The target is a cytoplasmic protein from Bacillales, with the sequence: MNSYDDKVRNRVKRMEGQLRGILKMMDEGKDCKDVITQLSAVRSGVDRSIGLIVSQNLIECIQNANGDEEALNESVQEAVNLFVKSR

The starting design is a 65-residue minibinder: MSKEERALKLLMELKKKTKSVVDKLTGKFVYGDESLTEEEVKELVKNLADSVKETMERIEEIENE

Predicted starting complex, target first:
Amino acid sequence: MNSYDDKVRNRVKRMEGQLRGILKMMDEGKDCKDVITQLSAVRSGVDRSIGLIVSQNLIECIQNANGDEEALNESVQEAVNLFVKSR
Amino acid sequence: MSKEERALKLLMELKKKTKSVVDKLTGKFVYGDESLTEEEVKELVKNLADSVKETMERIEEIENE
């Protein structure tokens, strides 16, 4: 249950480092194309972190339903709502 | 709210901030928008980095509850 917590935290930590590196690139006069490319990677990292949380929520909902059809249907709807919110 | 929902909300806020910075830098560097100076662009990137750090810390706090 905790492996997704570490993955999300590590990904967000990497995003901070990427942004600090972009600041260094700008101070060094690097081409703006390179800056925008790296910033796009940061945005992708946010999307991947969201995907990890949505995926973990779905797995937990399935596990917590324990074969109860009504609980499973409610859990699936909740996971769908989280996915829609994350777009 | 559940831990997952709170973490998701934080990341969605970060996504919005990230998109705003991407759009502004794209306007300046790709489309020639001169409304932002290079110093303002650096400040935007620095503030986003600070926001990412704050988001990481808040998610870590949620995980430790």
């Amino acid at each position: 249950m905790n492996s997704y917590d570490d993955k999300v935290r590590n990904r967000v930590k990497r995003m901070e480092g990427q942004l600090r590196g972009i600041l260094k690139m700008m101070d060094e006069g690097k081409d703006c194309k390179d800056v925008i490319t790296q910033l796009s990677a940061v945005r992708s990292g946010v999307d991947r972190s969201i995907g990890l949380i949505v995926s973990q929520n779905l797995i937990e909902c399935i596990q917590n339903a324990n074969g109860d059809e009504e609980a499973l249907n409610e859990s699936v709807q909740e996971a769908v709502n989280l996915f829609v919110k994350s777009r | 709210m559940s831990k997952e929902e709170r973490a998701l909300k934080l990341l969605m806020e970060l996504k919005k901030k990230t998109k705003s910075v991407v759009d502004k830098l794209t306007g300046k560097f790709v489309y020639g928008d001169e409304s932002l100076t290079e110093e303002e662009v650096k400040e935007l990137v620095k503030n986003l980095a600070d926001s990412v750090k704050e988001t990481m810390e808040r998610i870590e706090e949620i995980e430790n509850e």

The site is a helical surface of the target. Its hydrophobic residues include Val12, Leu19, Leu23, Leu39, Val46, Ile50 and Leu82, and among them lie charged side chains such as Arg9, Arg20, Asp27, Arg43 and Asp47. The binder lays two helices across this surface. The first runs from target Leu82 and Ile50 toward Leu39, and the second returns from target Met26 toward Arg9.

All structures and binding effects here come from modeling, and none has been tested by experiment. Each trial makes one mutation in the binder and is compared with the parent sequence, meaning the best design up to that point.

## Trial 1: Position 48

Mutating leucine 48 to serine, in the second helix, decreases predicted affinity. Leu48 rests against target Leu19, and with serine the binder can no longer be placed reliably on the target. A small polar side chain probably cannot replace the hydrophobic fit of leucine. The starting design remains the parent sequence.

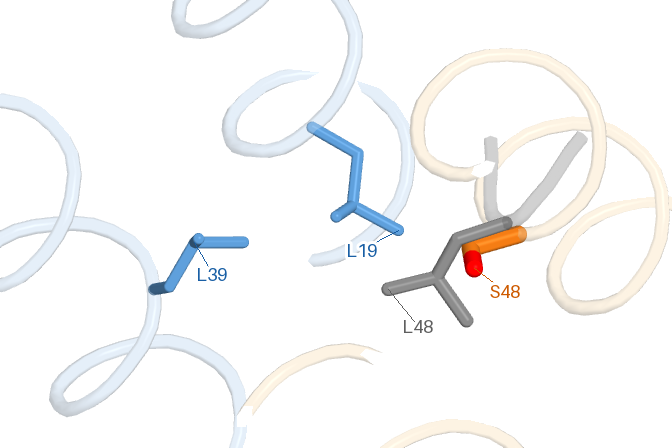
Leucine 48 to serine, with the old side chain in gray, the new one in orange, and target Leu19 and Leu39 in blue. The close-ups each come from a single predicted structure, whose polar contacts are dashed; the text goes by what most predictions agree on, which may be fewer bonds.

## Trial 2: Position 29

Changing phenylalanine 29 to valine, in the first helix, leaves predicted affinity about the same. Both side chains reach target Cys32 and Ile36, and in the variant binder Leu25 also meets Ile36. The aromatic ring appears dispensable, but removing it offers no advantage, so Phe29 stays.

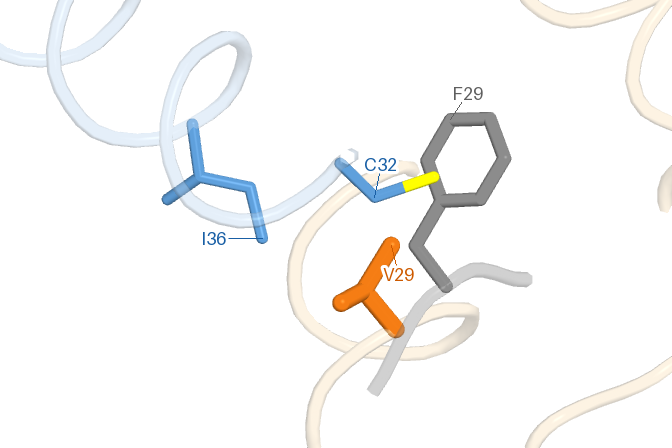
Phenylalanine 29 to valine, beside target Cys32 and Ile36.

## Trial 3: Position 18

With the mutation of threonine 18 to methionine, predicted affinity decreases. Thr18 sits midway along the first helix against target Arg43. The variant gives no dependable model of the complex, so it is only an inference that a longer, nonpolar side chain fits poorly here. Threonine is retained.

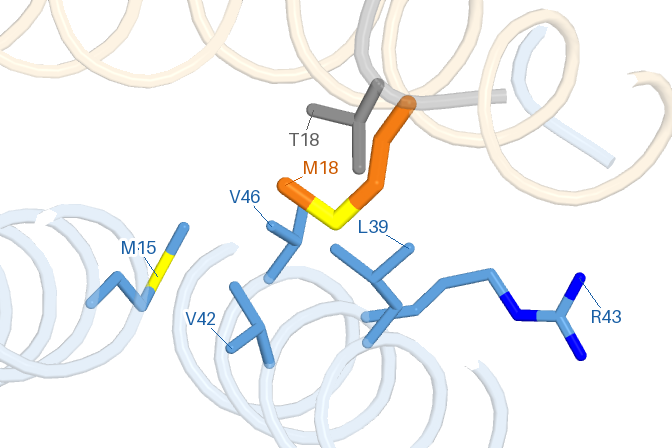
Threonine 18 to methionine, among target Leu39, Val42, Arg43 and Val46.

## Trial 4: Position 63

Glutamate 63 to alanine, at the end of the second helix, makes little difference to predicted affinity. Glu63 forms a salt bridge with target Arg9 but also lies near the negative charge of target Asp5. Alanine still touches Asp5 while giving up both the attraction and the repulsion, which may roughly cancel. The parent sequence is unchanged.

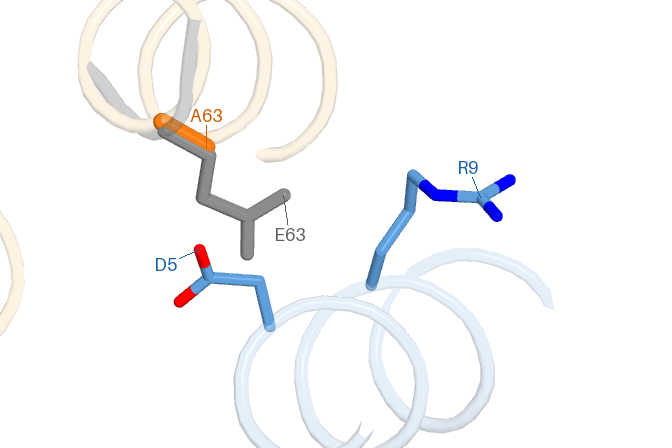
Glutamate 63 to alanine, with target Asp5 and Arg9.

## Trial 5: Position 14

The mutation of leucine 14 to tryptophan lowers predicted affinity. Leu14, on the first helix, contacts target Val46, whereas the tryptophan variant has no well-defined position on the target. Both residues are hydrophobic, so the bulk of the indole ring is the likelier problem. Leu14 is kept.

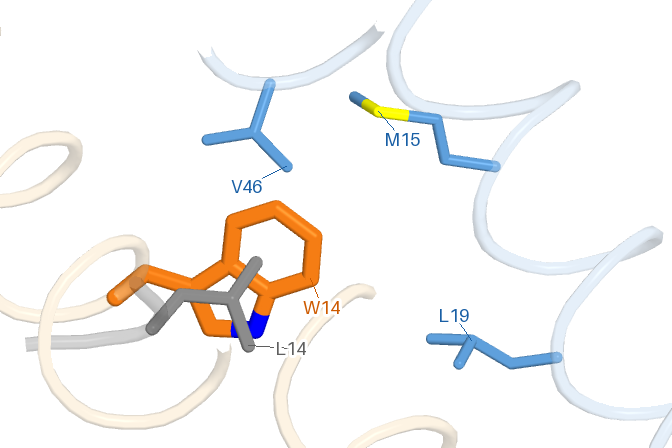
Leucine 14 to tryptophan, near target Met15, Leu19 and Val46.

## Trial 6: Position 45

On changing valine 45 to leucine, predicted affinity holds about level. From the second helix, Val45 touches target Ile22 and Leu23, while leucine keeps only Leu23. The position seems to tolerate a somewhat larger aliphatic residue without profiting from it, and valine stays.

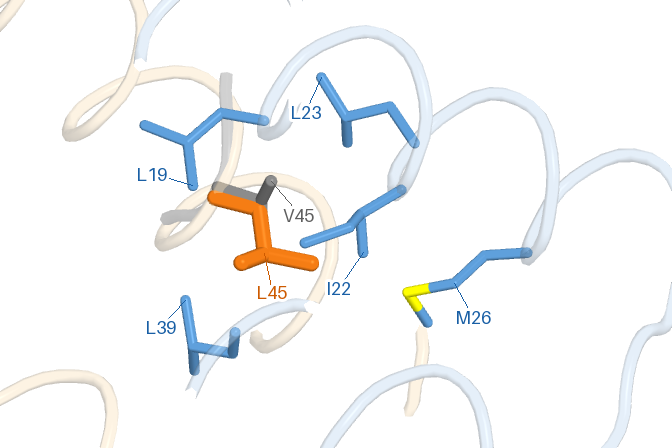
Valine 45 to leucine, with target Ile22, Leu23 and their neighbors.

## Trial 7: Position 4

Mutating glutamate 4 to proline increases predicted affinity. Glu4, at the beginning of the first helix, sits close to the like charge of target Glu60. Proline removes that pairing and lies against target Asn57. Nearby, binder Glu5 gains a contact with target Leu82 and a salt bridge to target Lys85, which binder Leu8 now reaches too.

Proline is often well tolerated in the first turn of a helix and may help position this end. The gains apparently outweigh the loss of hydrogen bonds from binder Lys15 to the target's C-terminal backbone, and of the contact between binder Phe29 and target Ile36. This variant becomes the parent sequence.

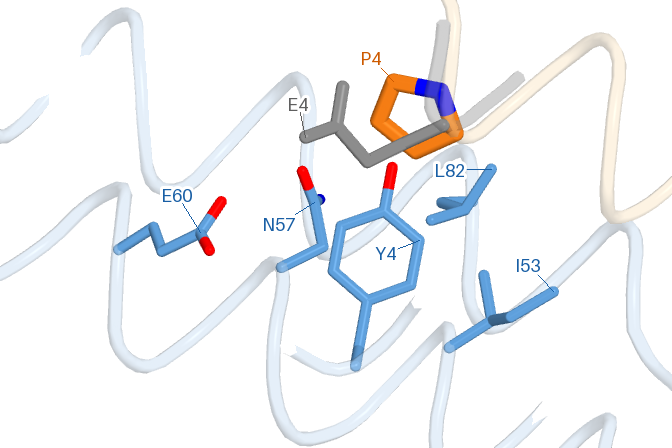
Glutamate 4 to proline, near target Asn57, Glu60 and Leu82.

## Trial 8: Position 48

Leucine 48 to tyrosine brings a large decrease in predicted affinity. Where leucine sits against target Leu19, tyrosine leaves the whole binding arrangement uncertain, and it is not adopted. Taken with serine, this suggests that the position needs both the size and the aliphatic character of leucine.

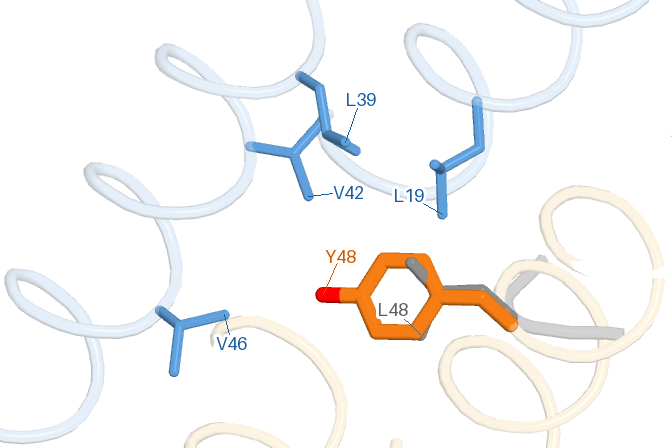
Leucine 48 to tyrosine, among target Leu19, Leu39, Val42 and Val46.

## Trial 9: Position 8

Changing leucine 8 to histidine, in the first helix, has no appreciable effect on predicted affinity. Leu8 contacts target Ile50, Leu82, Lys85 and Ser86. Histidine gives up Ile50 but hydrogen-bonds to Ser86. Binder Lys15 also regains a hydrogen bond to that serine's backbone, while binder Glu5 loses its salt bridge. The exchange looks roughly even, and Leu8 remains.

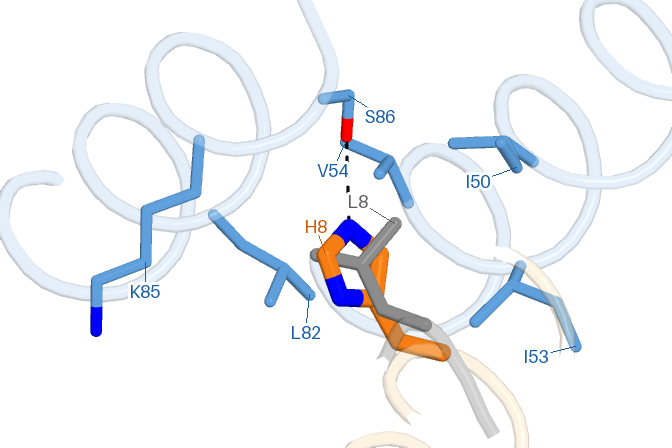
Leucine 8 to histidine, with target Ile50, Leu82, Lys85 and Ser86.

## Trial 10: Position 4

After the mutation of proline 4 to threonine, predicted affinity decreases. Threonine still meets target Asn57, but binder Glu5 loses target Leu82 and Lys85 and lies near the like charge of target Glu78. Binder Leu8 also loses Lys85. Since threonine is uncharged too, proline's benefit probably goes beyond removing a charge and includes how it seats its neighbors. Pro4 is kept.

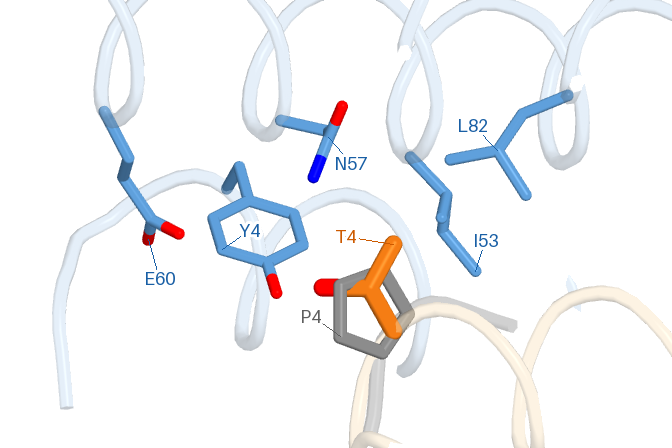
Proline 4 to threonine, near target Asn57, Glu60 and Leu82.

## Trial 11: Position 12

Methionine 12 to glutamate, in the first helix, sharply decreases predicted affinity. Either residue touches target Ser86, but with glutamate, binder Leu8 shifts from target Lys85 and Ser86 toward Ile53 and Val54, and the salt bridge from binder Glu5 breaks. A carboxylate may be costly so near target Ile50, where methionine offers a nonpolar surface. The parent sequence keeps Met12.

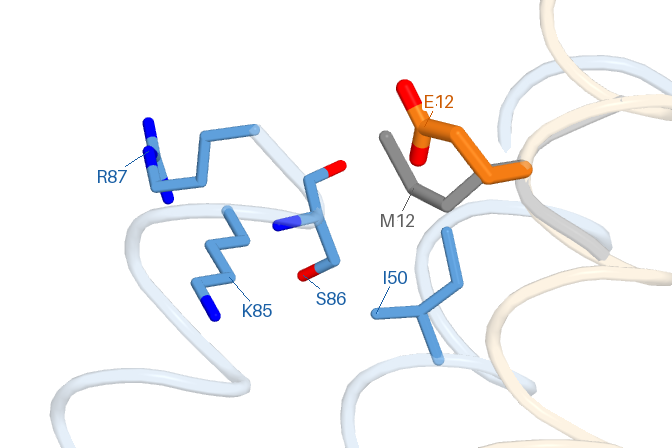
Methionine 12 to glutamate, beside target Ile50, Lys85, Ser86 and Arg87.

## Trial 12: Position 38

Mutating glutamate 38 to threonine decreases predicted affinity. Both residues only graze target Met26, so the contacts do not explain the result. The position lies early in the second helix, where glutamate generally supports helix formation better than threonine, but that is conjecture here. Glu38 stays.

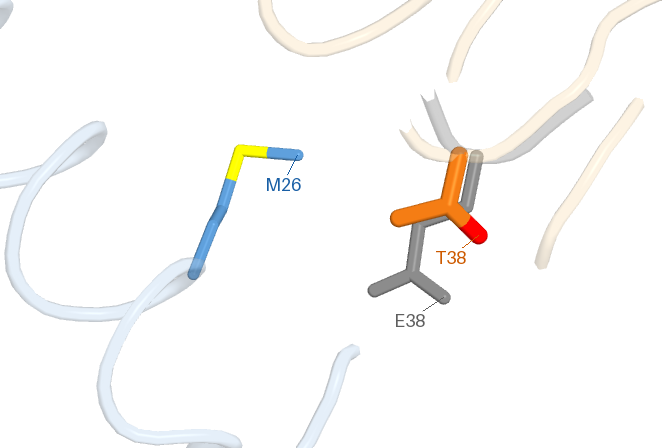
Glutamate 38 to threonine, with target Met26.

## Trial 13: Position 18

With the change of threonine 18 to isoleucine, predicted affinity falls steeply. Isoleucine keeps target Arg43 and adds target Val46, but binder Leu14 loses Val46 and binder Lys15 loses target Ile50. The new contact seems to come at the neighbors' expense. As with methionine, a larger nonpolar residue does worse than threonine, which is retained.

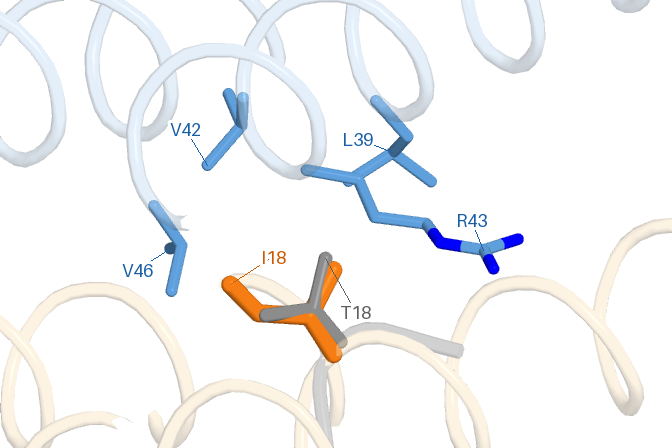
Threonine 18 to isoleucine, among target Leu39, Val42, Arg43 and Val46.

## Trial 14: Position 52

Valine 52 to histidine, in the second helix, produces a large increase in predicted affinity. Histidine touches the same target residues as valine: Val12, Met15, Glu16 and Leu19. Elsewhere, binder Ala7, Phe29 and Thr55 pick up target Ile53, Ile36 and Val12 respectively, while binder Leu14 and Lys19 lose target Val46 and Arg43.

The unchanged partners do not by themselves explain so large an effect. The imidazole ring may fill the space more completely while offering a polar edge toward target Glu16. His52 joins Pro4 in the parent sequence.

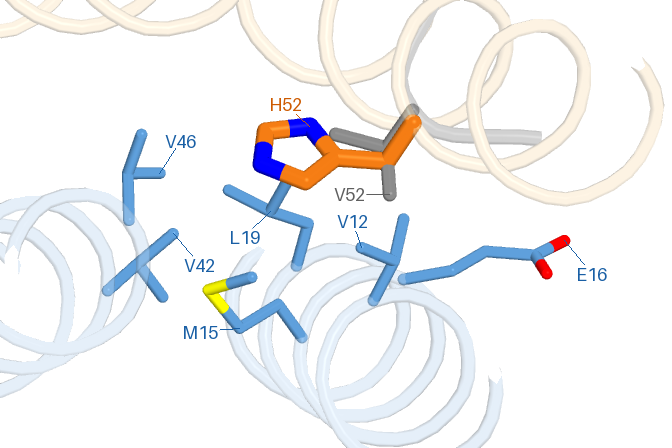
Valine 52 to histidine, among target Val12, Met15, Glu16 and Leu19.

## Trial 15: Position 56

Changing methionine 56 to alanine increases predicted affinity. One turn beyond binder His52, methionine contacts target Arg9, Val12 and Lys13, and alanine keeps the latter two. Binder Ile59 takes up Arg9, and binder Leu11 and Lys19 reach target Val8 and Arg43, although binder Lys15 and Phe29 lose target Val46 and Ile36. The shorter side chain may let this end of the binder settle closer. Ala56 is carried forward.

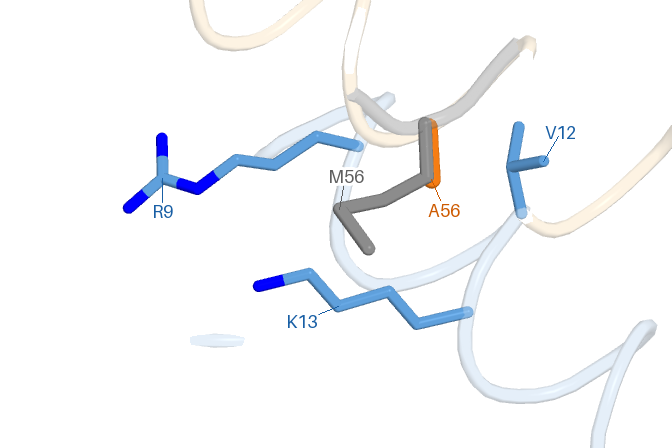
Methionine 56 to alanine, beside target Arg9, Val12 and Lys13.

## Trial 16: Position 19

Lysine 19 to asparagine, in the first helix, leaves predicted affinity essentially unchanged. Lys19 lies against target Arg43, bringing two positive charges together, whereas asparagine hardly reaches it. Relief of the repulsion may be offset by the lost packing. The mutation is not adopted.

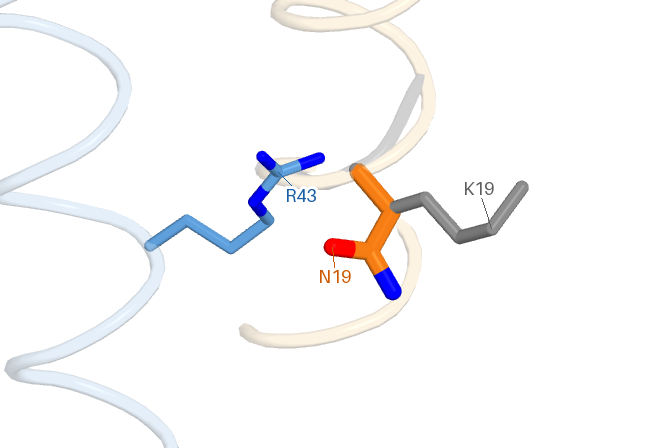
Lysine 19 to asparagine, with target Arg43.

## Trial 17: Position 25

Mutating leucine 25 to glutamate greatly decreases predicted affinity. Leu25, late in the first helix, covers target Leu39, and the variant yields no trustworthy bound structure. The likely cause is the cost of placing a charge against a hydrophobic patch. Leucine stays.

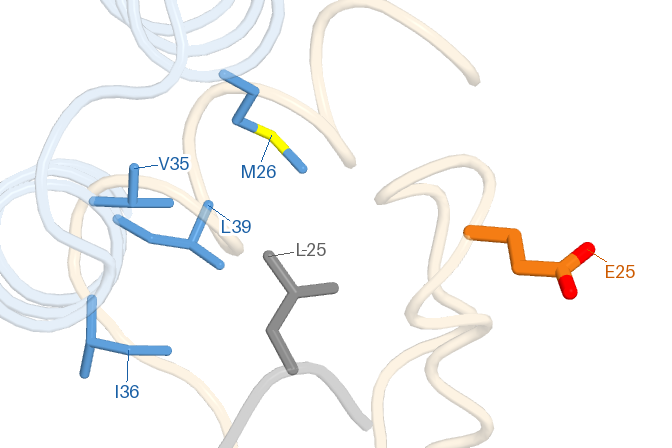
Leucine 25 to glutamate, with the variant superimposed on the parent's pose, near target Met26, Val35, Ile36 and Leu39.

## Trial 18: Position 11

After the mutation of leucine 11 to histidine, predicted affinity is about the same. Leu11, on the first helix, contacts target Val8, Ser49 and Ile50. Histidine trades Val8 for target Val12 and Ile53 and hydrogen-bonds to Ser49, while binder Met12 loses Ile50. The hydrogen bond may just repay the burial of a polar ring. Leu11 is retained.

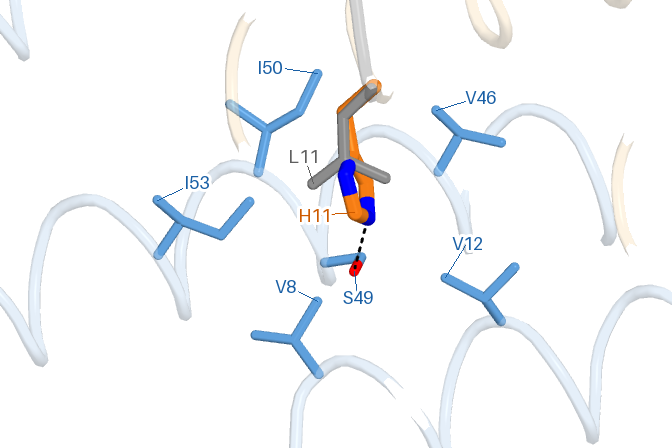
Leucine 11 to histidine, among target Val8, Val12, Ser49, Ile50 and Ile53.

## The final design

The best design in the series carries glutamate 4 to proline, valine 52 to histidine and methionine 56 to alanine, and its predicted affinity is far above that of the start.

Its sequence is: MSKPERALKLLMELKKKTKSVVDKLTGKFVYGDESLTEEEVKELVKNLADSHKETAERIEEIENE

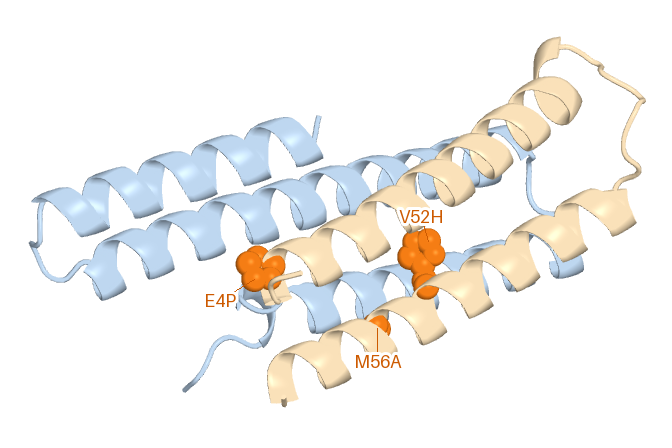
The final complex, with the target in pale blue, the binder in pale orange and the side chains that differ from the start as orange spheres.

## What this target wants from a binder

The predictions favor a hydrophobic face of closely fitted side chains, with binder Leu48 against target Leu19, Leu25 against target Leu39, and Met12 by target Ile50 and Ser86. They also prefer leucine at binder position 14 and the small threonine at 18. Around this face, binder Lys15, Lys42 and Asp50 form modeled salt bridges with target Asp47, Asp27 and Arg20, although no trial mutates them.

Near target Val12, the models favor histidine at binder position 52 and, with it in place, alanine at 56. At position 4 they favor proline, which accompanies better contact with target Leu82 and Lys85. Binder positions 19, 29, 45 and 63 tolerate the alternatives tried, as do 8 and 11, where histidine finds a target serine to hydrogen-bond with.

The predictions argue against glutamate at binder positions 12 and 25, bulky aromatics at 14 and 48, serine at 48, larger hydrophobic residues at 18 and, for less clear reasons, threonine at 38.